Side-chain swaps in a minibinder against archease

The target was the bacterial protein archease.

Target sequence: MDERRHRYKQIEHTADAGIQVFGATLGELFENAAFGLFDIIGDLERVEAGLERAVSVTATDLEALLVAWLSELNFLFQTEREIYNEFRVTRIDQAELSAVVGGEKLDLSRHEIYTEVKAVTYHQLYVKQTAAGWEAQVIFDL

Starting binder: RFSREERIELIIDFYRRFRDAMNRGASDADMIEMFDDIEPIFREAFPGNPEVQEAFDGLRPEYERFRNGEISSREFYDFLREFGSFLLRIIRQ

All structures and outcomes here are a model's predictions, plausible but never measured.

Trial 1. In the Arg16Tyr + Glu75Tyr + Arg81Gln variant, predicted recognition of the target was far poorer than in the starting design. Arg16 (helix 1) and Arg81 (helix 4) had formed salt bridges with the target's Glu80 and Glu72, respectively. In a different pose, Tyr16 reached the target's Glu72 and Phe75, Gln81 hydrogen-bonded to Ser71 and the Val120 backbone, and Tyr75 found no lasting partner. Losing the charge pairs probably hurt, so far as a combined trial can tell. The starting design remained the current lead.

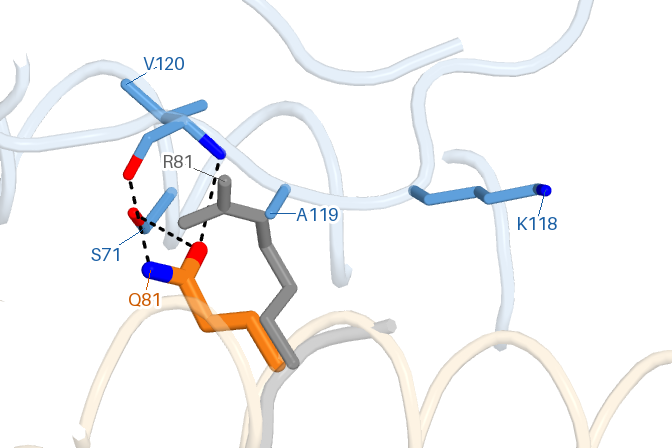
Arg81Gln near the target's Ser71 and Val120, with the old binder laid onto the new pose (old side chain gray, new orange, target residues blue). The close-ups each come from a single predicted structure, whose polar contacts are dashed; a bond that most other predictions lack is treated as absent in the text.

Trial 2. When Tyr15Met + Ile32Gln + Arg74Gly was modeled, the complex was greatly destabilized. Met15 still lay against the target's Phe75, position 32 in helix 2 stayed out of contact, and Gly74 gave up only a glancing touch on the target's Ser56. Elsewhere, binder Glu9 lost its salt bridge to the target's Arg81, and Arg16 its hydrogen bond to the Thr79 backbone. The contacts did not single out a culprit.

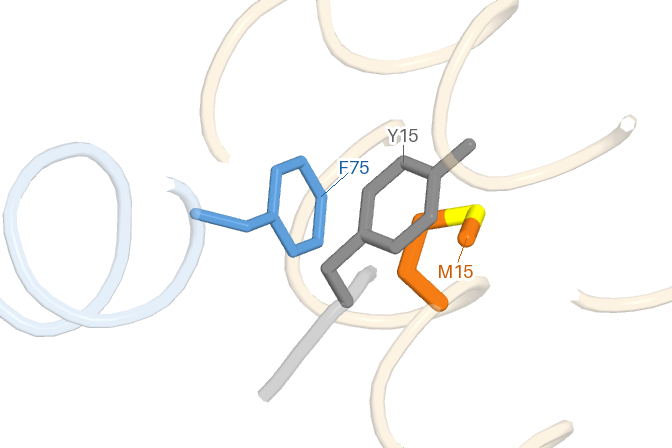
Tyr15Met beside the target's Phe75.

Trial 3. For the Arg81Ile + Ser85Leu + Arg89Gln variant, expected binding was much weaker than the current lead's. These helix 4 positions had rested on the target's Glu72, Phe75 and Lys118, but the variant could not be placed reliably. Isoleucine cannot pair with Glu72 as Arg81 had, which was one plausible cause.

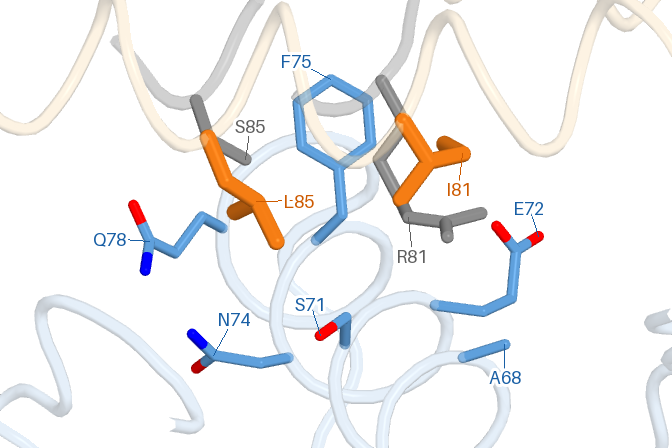
Arg81Ile + Ser85Leu with the target's Glu72, Phe75 and Gln78.

Trial 4. With Ile8Lys + Arg19Trp + Tyr77Phe, the binder was expected to bind far less tightly. Ile8 had been marginal, but Arg19 had paired with the target's Glu80, and Tyr77 had hydrogen-bonded to Glu72. No trustworthy pose emerged. Tryptophan lacks the charge and phenylalanine the hydroxyl, so either could have left a target carboxylate short of a partner.

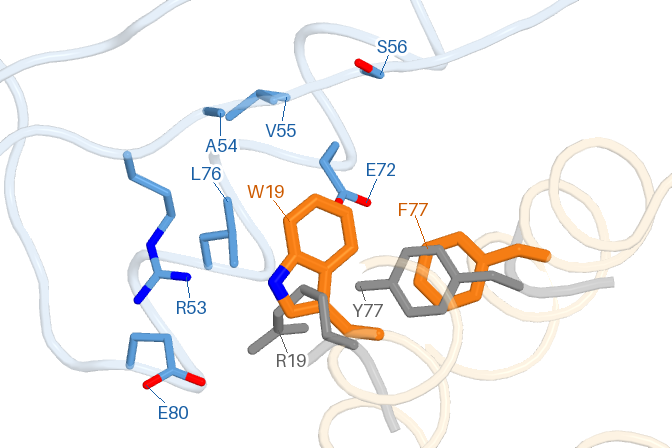
Arg19Trp + Tyr77Phe with the target's Glu72, Leu76 and Glu80.

Trial 5. For predicted binding, Tyr15Lys + Arg74Ser + Leu88Val was very harmful. Tyr15 had sat against the target's Phe75 and Leu88 against Gln78, while Arg74 had only grazed Ser56. The variant's position on the target was uncertain. A charged lysine and a shorter valine may have covered the target's helix poorly.

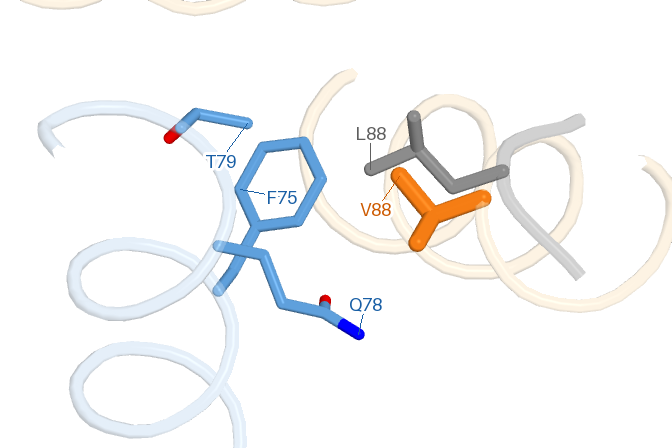
Leu88Val near the target's Phe75, Gln78 and Thr79, with the variant laid onto the earlier pose.

Trial 6. The binder was altered by Asn23Gln, and its modeled grip stayed about as it was. Neither amide at this helix 1 position made a lasting contact with the target, so the extra length presumably had nothing to act on. The swap was not kept.

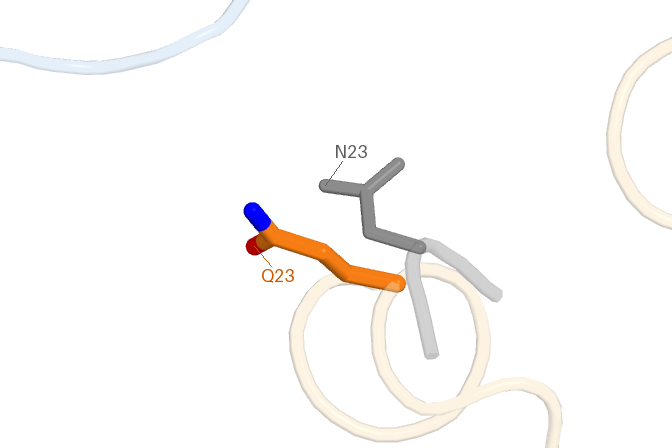
Asn23Gln, with no target residue close enough to draw.

Trial 7. In the Gly84Val variant, predicted recognition was far poorer than in the current lead. Gly84, in helix 4, had just brushed the target's Phe75, and valine pressed against it. Binder Tyr15 gained contact with Thr79, but Arg19 lost its packing on Leu76 and Glu80 and its hydrogen bond to Thr79. The branched side chain probably crowded a spot where glycine had let the helices sit close.

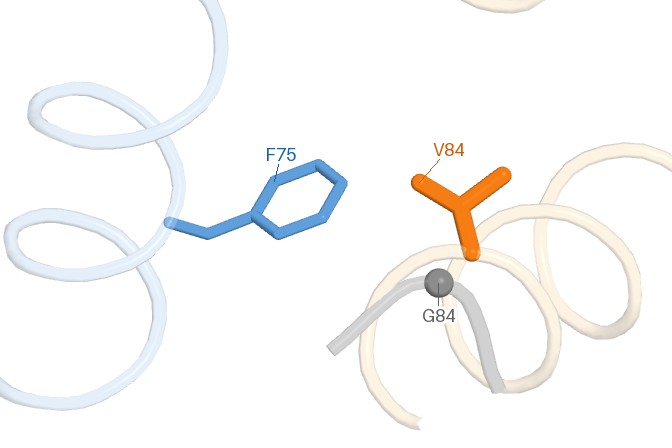
Gly84Val facing the target's Phe75.

Trial 8. When Asp78Asn was modeled, the complex was stabilized. Asp78, in helix 4, had hardly reached Thr58 on a target strand, whereas asparagine hydrogen-bonded to its backbone. Binder Arg74 also settled against Thr58, though Arg19 and Leu88 lost some packing. An amide can donate a hydrogen bond where a charged carboxylate cannot, which likely explained the gain. This became the current lead.

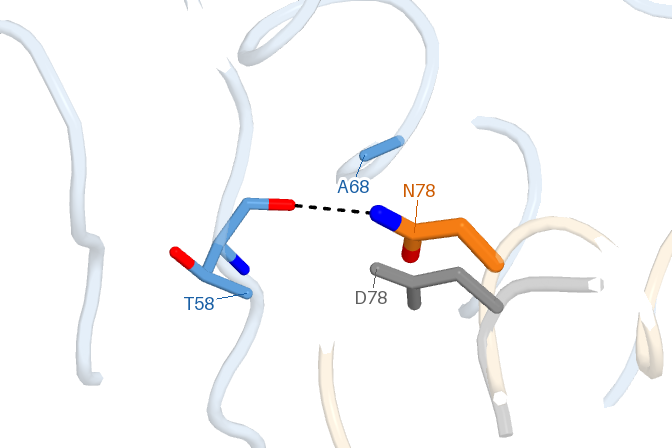
Asp78Asn with the target's Thr58 and Ala68.

Trial 9. For the Gly84Ala variant, we expected weaker binding than the current lead's. The new methyl met the target's Phe75, and binder Tyr15 gained a hydrogen bond to Glu72, but Arg19 again let go of Leu76 and Thr79. The penalty was milder than valine's on the earlier lead, consistent with a tight space where more bulk costs more.

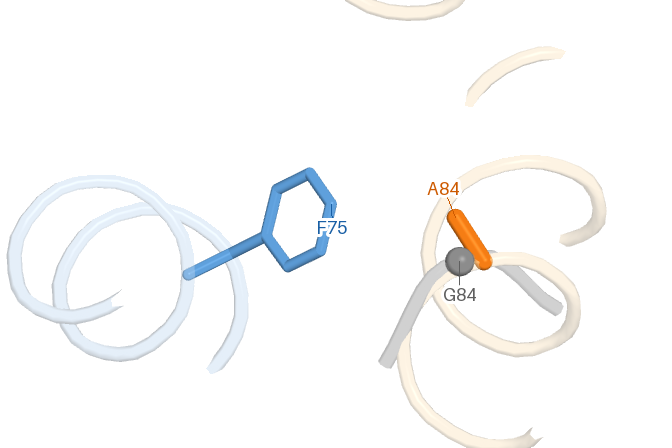
Gly84Ala facing the target's Phe75.

Trial 10. With Arg81Val, the binder was expected to bind much less tightly. Arg81 had lain across the target's Ser71, Glu72 and Phe75 and formed a salt bridge with Glu72. Valine kept Ser71 and Phe75 but lost Glu72. The pose shifted, and binder Arg16 and Arg74 lost hydrogen bonds to the target's backbone. This lone swap suggested that arginine's reach and charge anchored the binder, which also fitted trials 1 and 3.

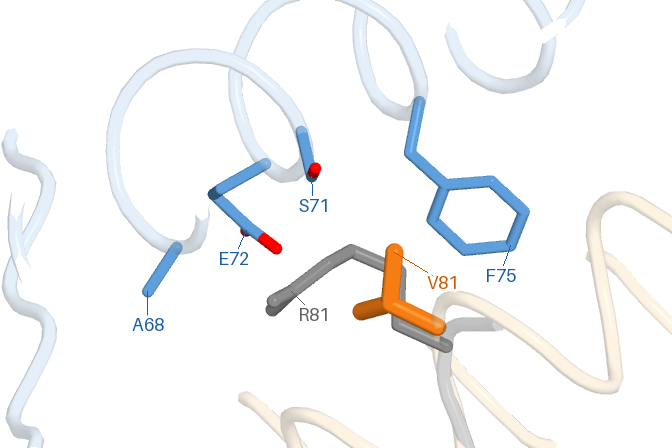
Arg81Val with the target's Ser71, Glu72 and Phe75.

Trial 11. Arg19Phe + Arg89Gln + Arg92Lys was predicted to be very harmful to binding. Phe19 lost arginine's hold on the target's Leu76, Thr79 and Glu80 and only skimmed Glu72, while neighboring Arg16 also lost contacts. Gln89 preserved the hydrogen bond to the target's Lys118 backbone, but Lys92 did not maintain the salt bridge with Glu116 in a target loop. The broken charge pairs were the likeliest causes.

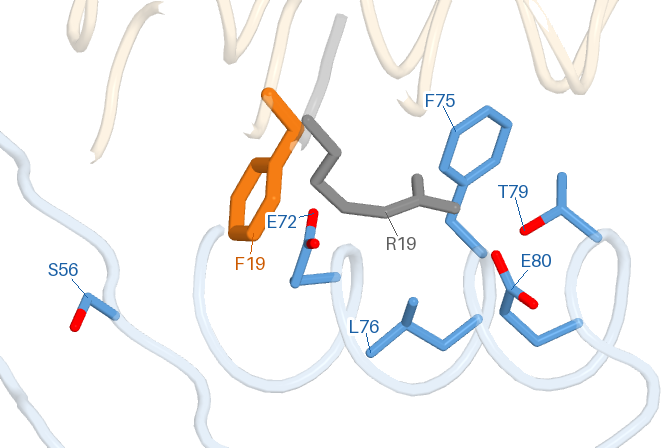
Arg19Phe with the target's Leu76, Thr79 and Glu80.

Trial 12. The binder was altered by Arg89Gln alone, which left its predicted grip about the same. Glutamine no longer packed against the target's Lys118 but still hydrogen-bonded to its backbone, and binder Leu88 regained Gln78. A positive charge thus seemed dispensable here, pointing to the other swaps in trial 11. The current lead kept Arg89.

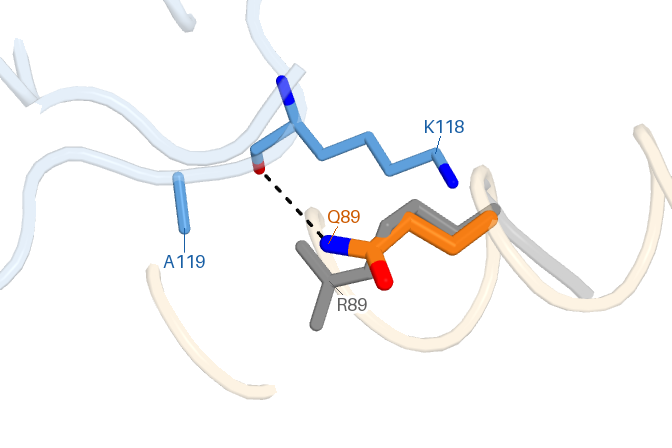
Arg89Gln with the target's Lys118 and Ala119.

Trial 13. In the Ile8Tyr + Glu75Ile + Ile90Val variant, predicted recognition improved over the current lead. Glu75 had scarcely met the target's Thr58, whereas isoleucine nestled against both Thr58 and the loop residue Ala59. Positions 8 and 90 made no lasting contact before or after, and Arg16 and Arg19 lost their hydrogen bonds to the target's Thr79. A nonpolar side chain plausibly suited those methyl-bearing target residues, but no variant isolated its effect. All three swaps joined Asn78 in the new current lead.

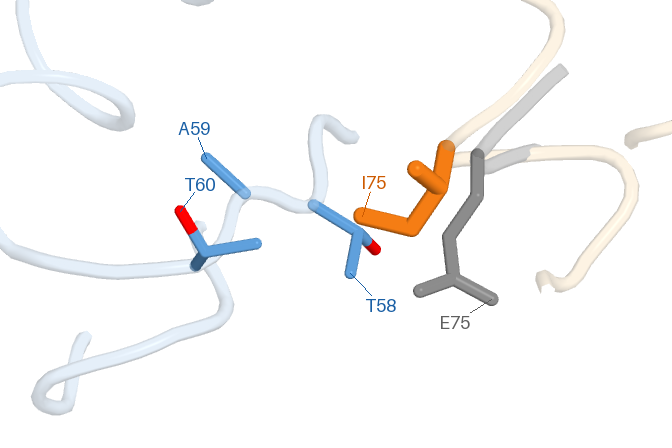
Glu75Ile with the target's Thr58, Ala59 and Thr60.

Trial 14. When Tyr15His was modeled, the complex was essentially unaffected. Histidine leaned on the target's Phe75 as tyrosine had, although binder Arg19 lost touch with Leu76. A smaller ring apparently sufficed, and the current lead kept Tyr15.

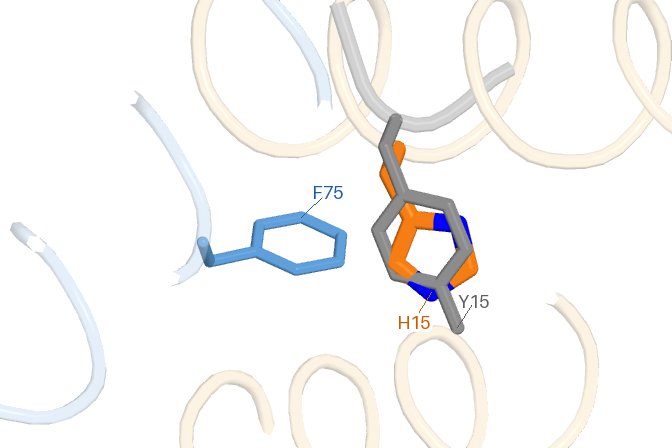
Tyr15His beside the target's Phe75.

Trial 15. For the Arg74Gln + Arg81Met + Arg89Glu variant, expected binding was far weaker than the current lead's. The arginines had engaged the target's Thr58, Glu72 and Lys118, respectively, and without them no dependable pose was found. Methionine offers length but no charge for Glu72, so the result agreed with trial 10, though the other swaps may have contributed.

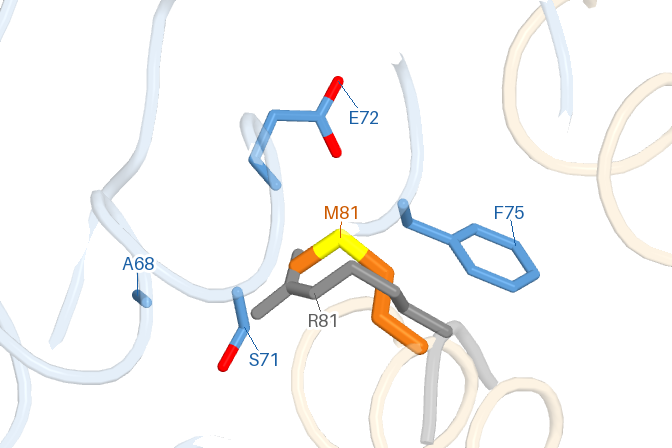
Arg81Met with the target's Ser71, Glu72 and Phe75.

Trial 16. With Phe56Leu + Gly84Ala + Ser85Gln, the binder was expected to bind less tightly. Position 56, in helix 3, stayed out of contact. Ala84 and Gln85 both packed against the target's Phe75, which their predecessors had only brushed, while Arg19 lost Leu76 and Arg89 its packing on Lys118. Crowding at position 84 could account for this, as in trial 9.

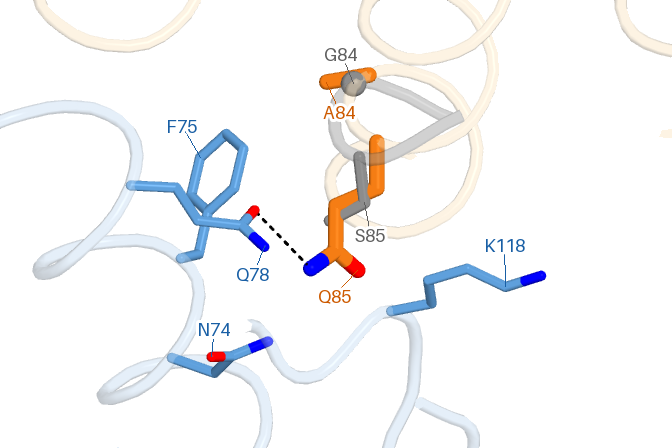
Gly84Ala + Ser85Gln with the target's Phe75 and Gln78.

The best design was the one from trial 13, carrying Ile8Tyr + Glu75Ile + Asp78Asn + Ile90Val. It was predicted to bind better than the starting design, with a confidently modeled interface.

Final binder: RFSREERYELIIDFYRRFRDAMNRGASDADMIEMFDDIEPIFREAFPGNPEVQEAFDGLRPEYERFRNGEISSRIFYNFLREFGSFLLRVIRQ

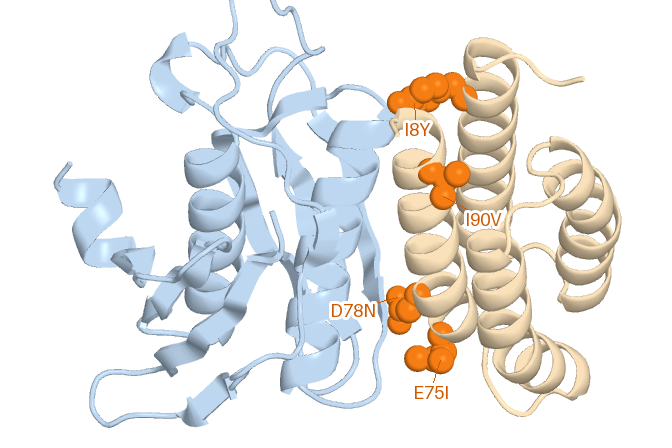
The final complex, with the target pale blue, the binder pale orange and the changed side chains as orange spheres.

The predictions favored a binder whose helices 1 and 4 met the target's glutamates with arginines. The clearest case was binder Arg81 at Glu72, supported by a hydrogen bond from Tyr77. Arg16 and Arg19 at Glu80, and Arg92 at Glu116, also looked worth keeping, though they were only changed in combinations.

Around the target's Phe75, the predictions favored glycine at binder position 84, with a ring at 15 (tyrosine or histidine) and Leu88 supplying the packing. At the target's Thr58 and Ala59, they favored a neutral hydrogen-bond donor at 78 and, less certainly, a nonpolar side chain at 75, where the starting binder had acids. Position 89 could reach the target's Lys118 backbone with either arginine or glutamine. The main things to avoid were removing the charge at 81 and adding bulk at 84.